Point mutations in a nanobody against a Rhodohalobacter histidine phosphatase family protein

The target was a histidine phosphatase family protein from Rhodohalobacter sp.

Target sequence: MKKKILIMRHAKSSWSDEKLRDFDRPLNSRGEKDAPKMGRYLKEMGIIPDQIFSSPAERAKLTTLAVAKELGMDSVAIRWDEELYFGNPMAYLNAIRSADQDSSVVMTVGHNPMSAEIMSALSLQSFTHQVPTAALACFEADVENWKDIKQSGCKLLWIVSPKDI

Starting nanobody, numbered sequentially rather than by an antibody scheme: QVQLVESGGGLVQAGGSLRLSCAASGFTIRYNIMWWYRQAPGKEREWVAAISNNGGYTWYADSVKGRFTISRDNAKNTVYLQMNSLKPEDTAVYYCNVVLFTGRGNTVDYWGQGTQVTVSA

Computed backbone of the complex, before any changes:
Amino acid sequence: MKKKILIMRHAKSSWSDEKLRDFDRPLNSRGEKDAPKMGRYLKEMGIIPDQIFSSPAERAKLTTLAVAKELGMDSVAIRWDEELYFGNPMAYLNAIRSADQDSSVVMTVGHNPMSAEIMSALSLQSFTHQVPTAALACFEADVENWKDIKQSGCKLLWIVSPKDI
Amino acid sequence: QVQLVESGGGLVQAGGSLRLSCAASGFTIRYNIMWWYRQAPGKEREWVAAISNNGGYTWYADSVKGRFTISRDNAKNTVYLQMNSLKPEDTAVYYCNVVLFTGRGNTVDYWGQGTQVTVSA
């Protein structure tokens, strides 16, 4: 019926190994706890993504895998999209618009500032807000096709971070 | 049965203040963004303010920013709108709103009956 869009910023990453490329930085211990916690929150809310579009950067990948594990999701539901690491908020919007027509719930997992920018761009109201690591927002769109998702066309239903739950 | 009941409206002179309340029943507001809207005679309903489930985020329309404050008391299942420095342009029926999940991924908008705020010059 109405479509749901979940926007998630990756969980907290580690800076402990200075020899790693940014792309390869993993989660720290806080992020390792927070990512599955956010997955359990989605399970409690009864909101299971049909598709996840995720940055393949290690911190986003580990976040996505932890969430998917808590939700019992098949790995085929995850699409790894490098444009979510390198791109701009249009990459996120394009990913959402490319969702399968029979999907009702899609999710992106990515990085700031793009995560904050896509949340603002989707919202009917001119919302601005800080997006901490592992923050998760749910938007509702009343459109027939995913390709019709427009800027300023979605209602924010809720936004939470790990400390909120 | 889900209900939202607004109260606290009335007649006030410009520059004055009012505090609106929205008492919720049939669900707990703890998990939801709560919204205030208003509708002036002959105008479309417009958004005024919103507050996140734990109050960590608050949002305001530009026309009320700095004058109105939204707050919540989850223990009392109630949302408030403190309206200061009121102007005649704030005259409207004020509505509380929530969107709830109803199972199978569907949502329903619930609205209160509204409370009239009238600001005289």

Every structure and outcome below was computed by a structure prediction model, and none was measured in the laboratory.

1. The Asn53Val mutation, in CDR2 of the starting nanobody, was predicted to impair binding severely. Asn53 had only grazed the target's Ile159 and Val160, yet with valine the model could not place the nanobody reliably. So light a contact does not explain the loss, although the polar amide may have helped shape the loop. The starting design was retained.

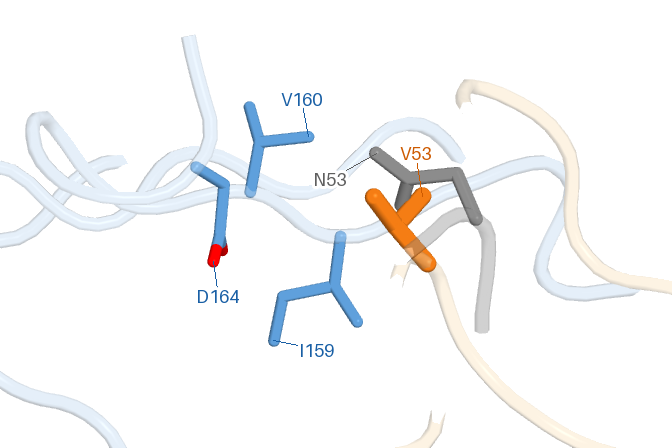
Asn53Val beside the target's Ile159, Val160 and Asp164, with the old side chain in gray, the new one in orange and target residues in blue. The close-ups each come from a single predicted structure, whose polar contacts are dashed; the text follows the consensus of the predictions, so the two can differ.

2. Asn106Gly, in CDR3, was strongly disfavored by the calculation and was discarded. The asparagine had made no consistent contact with the target, but the mutant had no dependable binding mode. Glycine gives a backbone extra freedom, so it may have loosened the neighboring Gly105 and Thr107, which hydrogen-bonded to the target's Lys4 and Glu140, respectively.

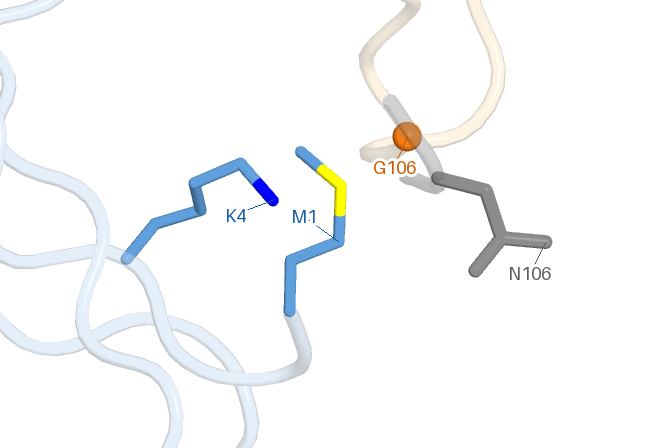
Asn106Gly, shown with Met1 and Lys4 of the target.

3. In CDR1, Trp35Leu was predicted to destabilize the complex greatly. The tryptophan had lain against the target's Gln125, Phe127 and Lys155, and no convincing complex formed without it. Leucine is also hydrophobic, but it probably could not cover the area spanned by the broad, flat indole ring. Trp35 was kept.

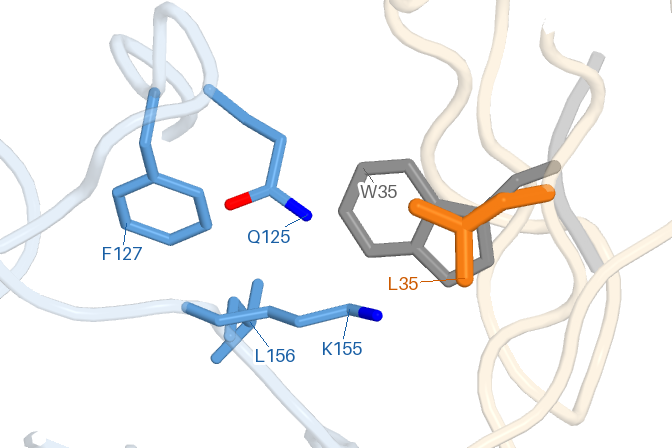
Trp35Leu, shown with the target's Gln125, Phe127, Lys155 and Leu156.

4. The CDR1 mutant Ile33Leu was predicted to impair binding and was set aside. Ile33 had rested on Leu156, Leu157 and Trp158, a hydrophobic stretch of a target strand, whereas the leucine mutant's position on the target was uncertain. These side chains are isomers, so shape was the likely cause: leucine branches one carbon farther from the backbone.

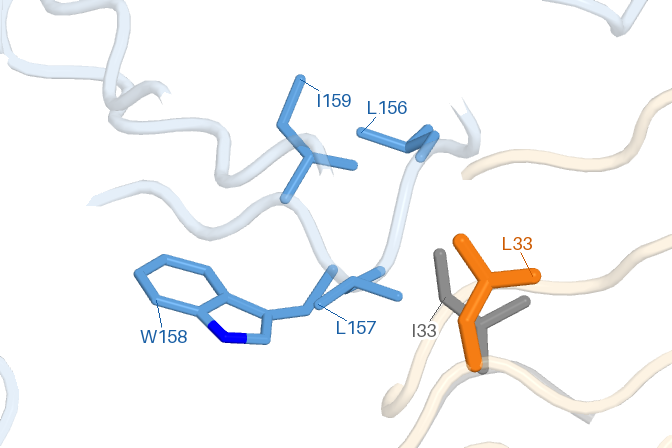
Ile33Leu beside target residues Leu156, Leu157, Trp158 and Ile159.

5. Val99Ala, in CDR3, was predicted to be highly damaging. The valine had nestled against the target's Lys155 and Leu157, and the model found no clear docking arrangement with alanine. Removing the methyl groups presumably left a gap beside the leucine and the nonpolar stem of the lysine. The mutation was not adopted.

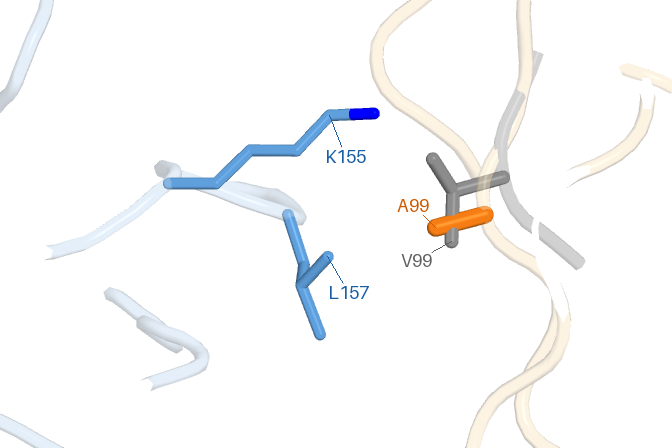
Val99Ala, shown with Lys155 and Leu157 of the target.

6. The calculation disfavored Asn53Leu, though less heavily than valine at the same CDR2 position. The asparagine's glancing contact with the target's Ile159 and Val160 again gave way to an unresolved complex. Both aliphatic replacements had fared poorly despite these hydrophobic neighbors, suggesting that the amide's polarity or backbone preferences mattered more than added nonpolar surface. Asn53 stayed.

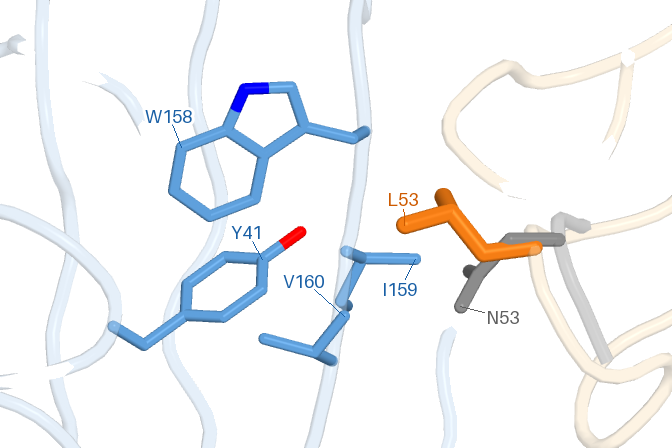
Asn53Leu with the target's Tyr41, Trp158, Ile159 and Val160.

7. Trp35Lys was predicted to weaken binding sharply, leaving the starting sequence as the best design so far. The ring's contacts with the target's Gln125, Phe127 and Lys155 were replaced by no trustworthy arrangement. As with leucine, the loss of a large aromatic surface was the probable cause, perhaps compounded here by a positive charge near Lys155.

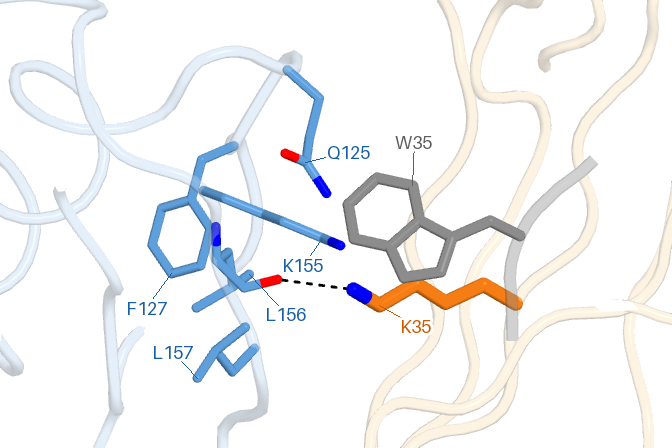
Trp35Lys with target residues Gln125, Phe127, Lys155, Leu156 and Leu157.

8. Ile33Val was predicted to stabilize the complex and was carried forward. Valine preserved the packing on the target's Leu156, Leu157 and Trp158 and added a backbone-to-backbone hydrogen bond with Leu157. It retains isoleucine's branch at the beta carbon but is shorter, which may have let the backbones approach. Elsewhere, the nanobody's Tyr37 gained a hydrogen bond to the target's Lys155, while its Asn53 packed on Trp158 and hydrogen-bonded to the Ile159 backbone. In exchange, the nanobody's Trp35 and Trp47 lost contact with Phe127, and its Asn54 stopped packing on Asp164.

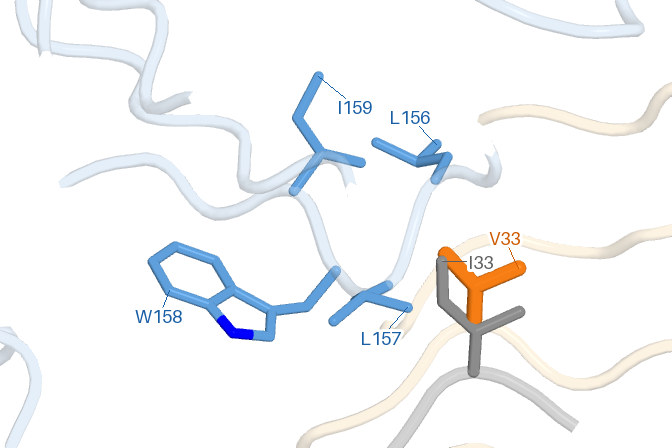
Ile33Val beside the target's Leu156, Leu157, Trp158 and Ile159.

9. Added to the Val33 design, Asn106Asp was predicted to impair binding and was dropped. Neither the amide nor the carboxylate held a lasting contact with the target, so the contacts offered no explanation. Taken with the glycine mutant, the result hinted that asparagine supported the conformation of CDR3.

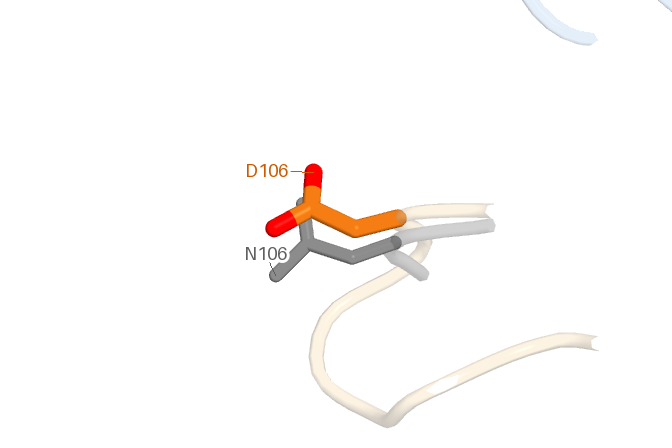
Asn106Asp, with no target residue near enough to be drawn.

10. Asn54Gly, in CDR2, was predicted to destabilize the complex. Asn54 had hydrogen-bonded to the target's Asp164, whereas glycine made no persistent contact. The nanobody also lost the hydrogen bond from Tyr37 to the target's Lys155, the packing of Trp59 on Gln125 and the salt bridge from Asp109 to Lys2. New packing of its Trp59 on His129 and its Thr107 on Glu140 evidently did not compensate. The amide may have steadied this edge of the interface, and it was retained.

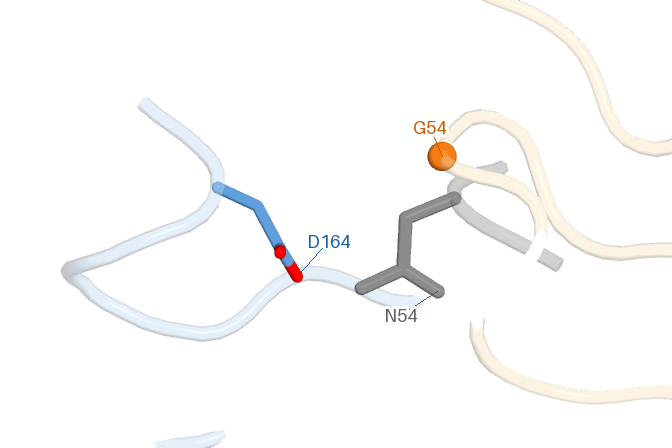
Asn54Gly, shown with Asp164 of the target.

11. A large loss of binding was predicted for Val33Thr, so valine remained. Val33 had packed on the target's Leu156, Leu157 and Trp158 and paired with the Leu157 backbone, but the mutant could not be docked with confidence. Threonine has nearly valine's shape, with a hydroxyl replacing a methyl group. Burying that polar group against a hydrophobic strand was probably costly.

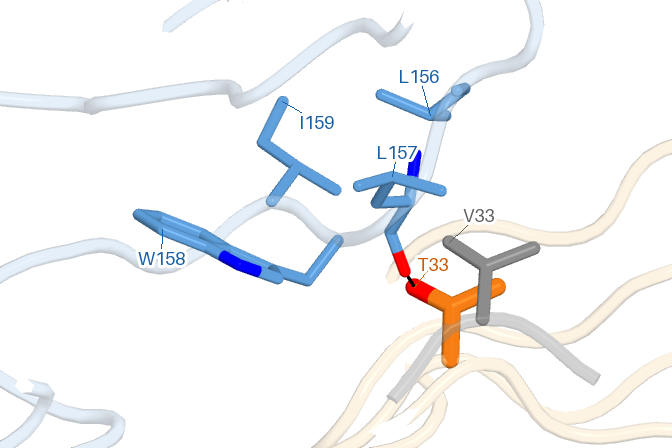
Val33Thr with target residues Leu156, Leu157, Trp158 and Ile159.

12. Asp109Trp, in CDR3, was heavily disfavored by the calculation. The aspartate had formed salt bridges with the target's Lys2 and Lys155, while lying close to the like-charged Glu140. Tryptophan gave no well-defined complex. Any relief from repulsion was apparently outweighed by the lost charge pairing, or by the difficulty of fitting a bulky ring among charged residues. Asp109 was kept.

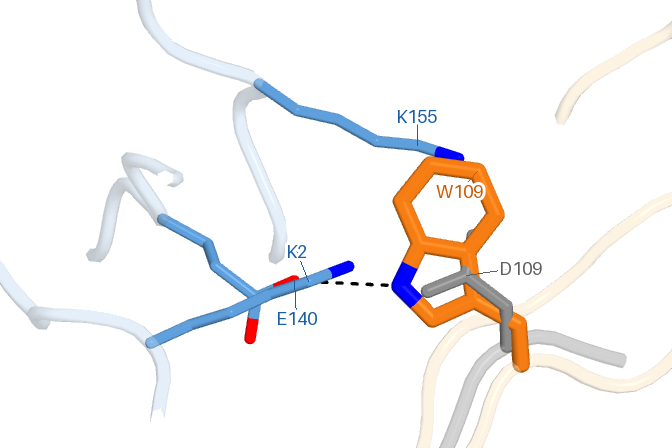
Asp109Trp with the target's Lys2, Glu140 and Lys155.

13. The CDR1 mutation Tyr31Phe was predicted to improve binding, and it joined Val33 in the best design so far. Both rings only brushed the target's Tyr41 and Trp158, so the contacts did not account for the gain. One possibility is that the tyrosine hydroxyl had been partly shielded from water without finding a hydrogen-bonding partner.

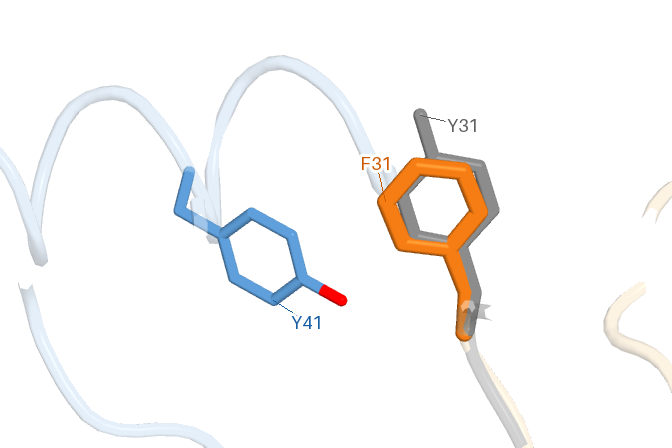
Tyr31Phe, shown with Tyr41 of the target.

14. Asn106Asp, now made in the Phe31/Val33 design, was predicted to be damaging and was again rejected. Asparagine and aspartate each made only marginal contact with the target's Met1. The nanobody's Val33 gained packing on Trp158, while its Trp59 lost packing on Ser126. These distant shifts explained little, but the same outcome in both backgrounds strengthened the case for a neutral amide.

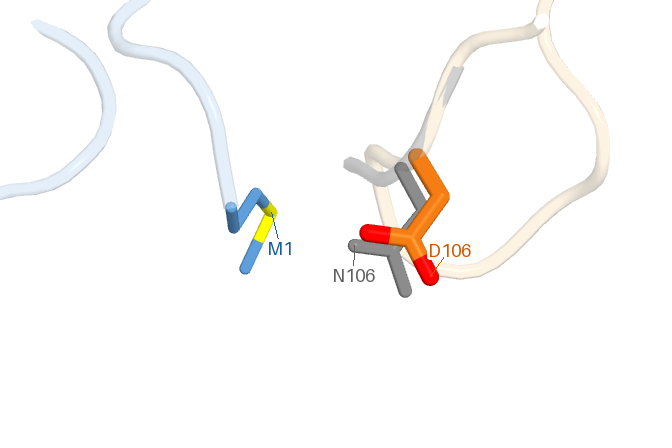
Asn106Asp, shown with Met1 of the target.

15. Asn32Pro, in CDR1, was predicted to be advantageous and was incorporated alongside Phe31 and Val33. The asparagine had skimmed the target's Leu157, and proline lightly touched both Leu157 and Trp158. The gain came even though the nanobody's Asn53 lost its hydrogen bond to the target's Ile159 backbone. Proline restricts backbone rotation and may have held CDR1 in a shape suited to the target strand.

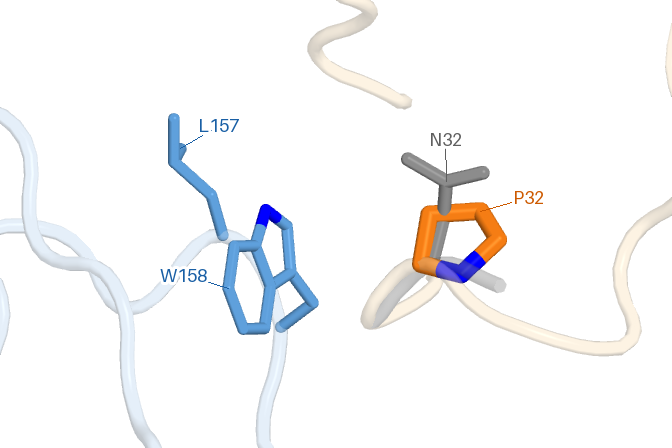
Asn32Pro beside the target's Leu157 and Trp158.

16. Thr107Ser, in CDR3, was disfavored by the calculation and was not kept. Threonine had packed against the target's Lys4 and hydrogen-bonded to Glu140. Serine hydrogen-bonded to both but lost the packing. In addition, the nanobody's Arg104 gained a backbone-to-backbone hydrogen bond with the target's Gly46, and its Asp109 regained salt bridges with Lys2 and Lys155. More polar contacts thus did not mean a better prediction, possibly because threonine's methyl group supplied useful packing and rigidity.

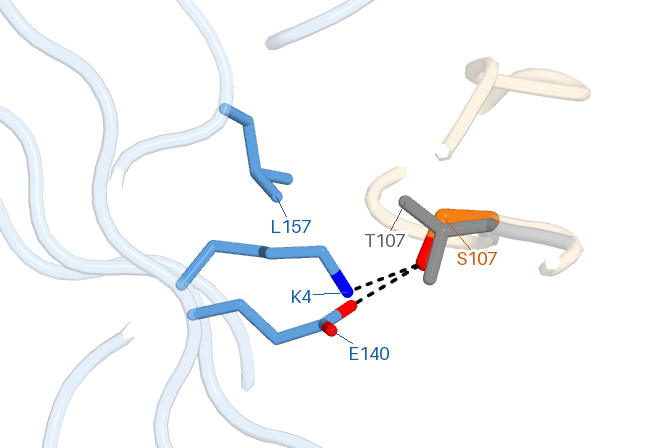
Thr107Ser with target residues Lys4, Glu140 and Leu157.

17. Thr107Ile was predicted to destabilize the complex severely, and threonine was retained. In place of the packing on the target's Lys4 and the hydrogen bond to Glu140, the model gave no reliable interface. Isoleucine is branched like threonine but is larger and lacks a hydroxyl. Together with the serine mutant, this suggested that the site needed both a hydrogen-bond donor and a little nonpolar bulk.

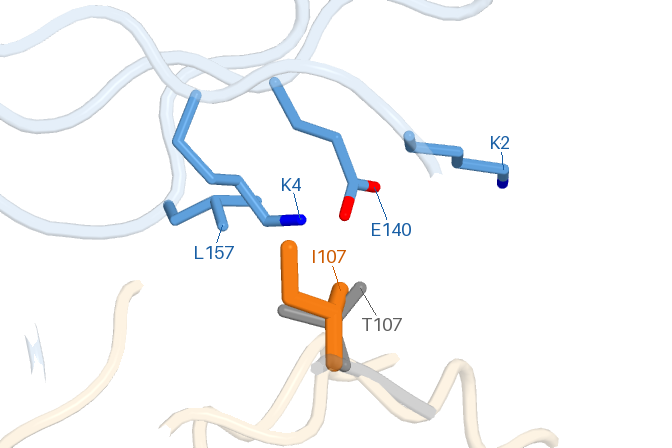
Thr107Ile laid onto the earlier design's pose, with the target's Lys2, Lys4, Glu140 and Leu157.

The best design overall was Tyr31Phe/Asn32Pro/Ile33Val. The calculation favored it strongly over the starting nanobody, although the predicted interface was only moderately confident.

Final sequence: QVQLVESGGGLVQAGGSLRLSCAASGFTIRFPVMWWYRQAPGKEREWVAAISNNGGYTWYADSVKGRFTISRDNAKNTVYLQMNSLKPEDTAVYYCNVVLFTGRGNTVDYWGQGTQVTVSA

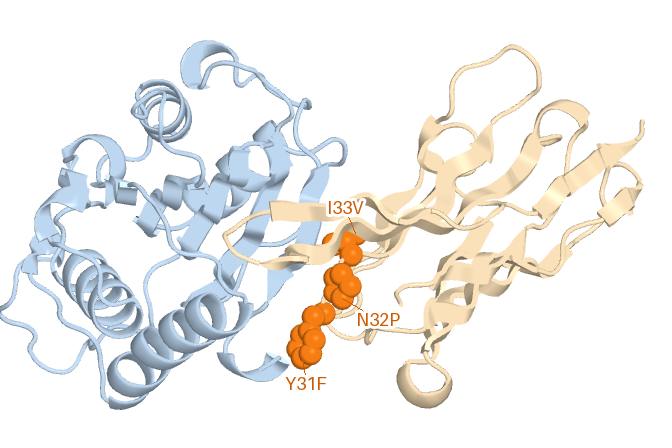
The whole final complex, with the target in pale blue, the nanobody in pale orange and the side chains that differ from the start as orange spheres.

The predictions favored a binder built around the target strand from Lys155 to Ile159. At nanobody position 33, they preferred a compact, nonpolar, beta-branched valine, which packed on Leu156 and Leu157 and paired with the Leu157 backbone. Phenylalanine at 31 and proline at 32 helped despite little direct contact. The target's Lys155 was best served by packing from Trp35 and Val99, and it also hydrogen-bonded to the nanobody's Tyr37 and Asn97.

Aromatic side chains covered the flanks in the final model. The nanobody's Trp47, Tyr57 and Trp59 together contacted the target's Gln125, Phe127, Leu156 and Ile159, while its Phe101 lay against Lys4, Ile47, Cys138 and Leu157. These aromatic positions were not varied, so their importance rests on contacts alone. Beside the target's Lys4 and Glu140, the predictions favored threonine at 107, with both its hydroxyl and its methyl group.

The calculation argued against leucine or a polar group at nanobody position 33, smaller side chains at 35 or 99, and serine or isoleucine at 107. It also preferred aspartate to tryptophan at 109, although that residue's salt bridges came and went and it remained near the target's Glu140. Asparagines 53, 54 and 106 were favored over every replacement tried, so even residues with sparse target contacts should not be assumed free to change.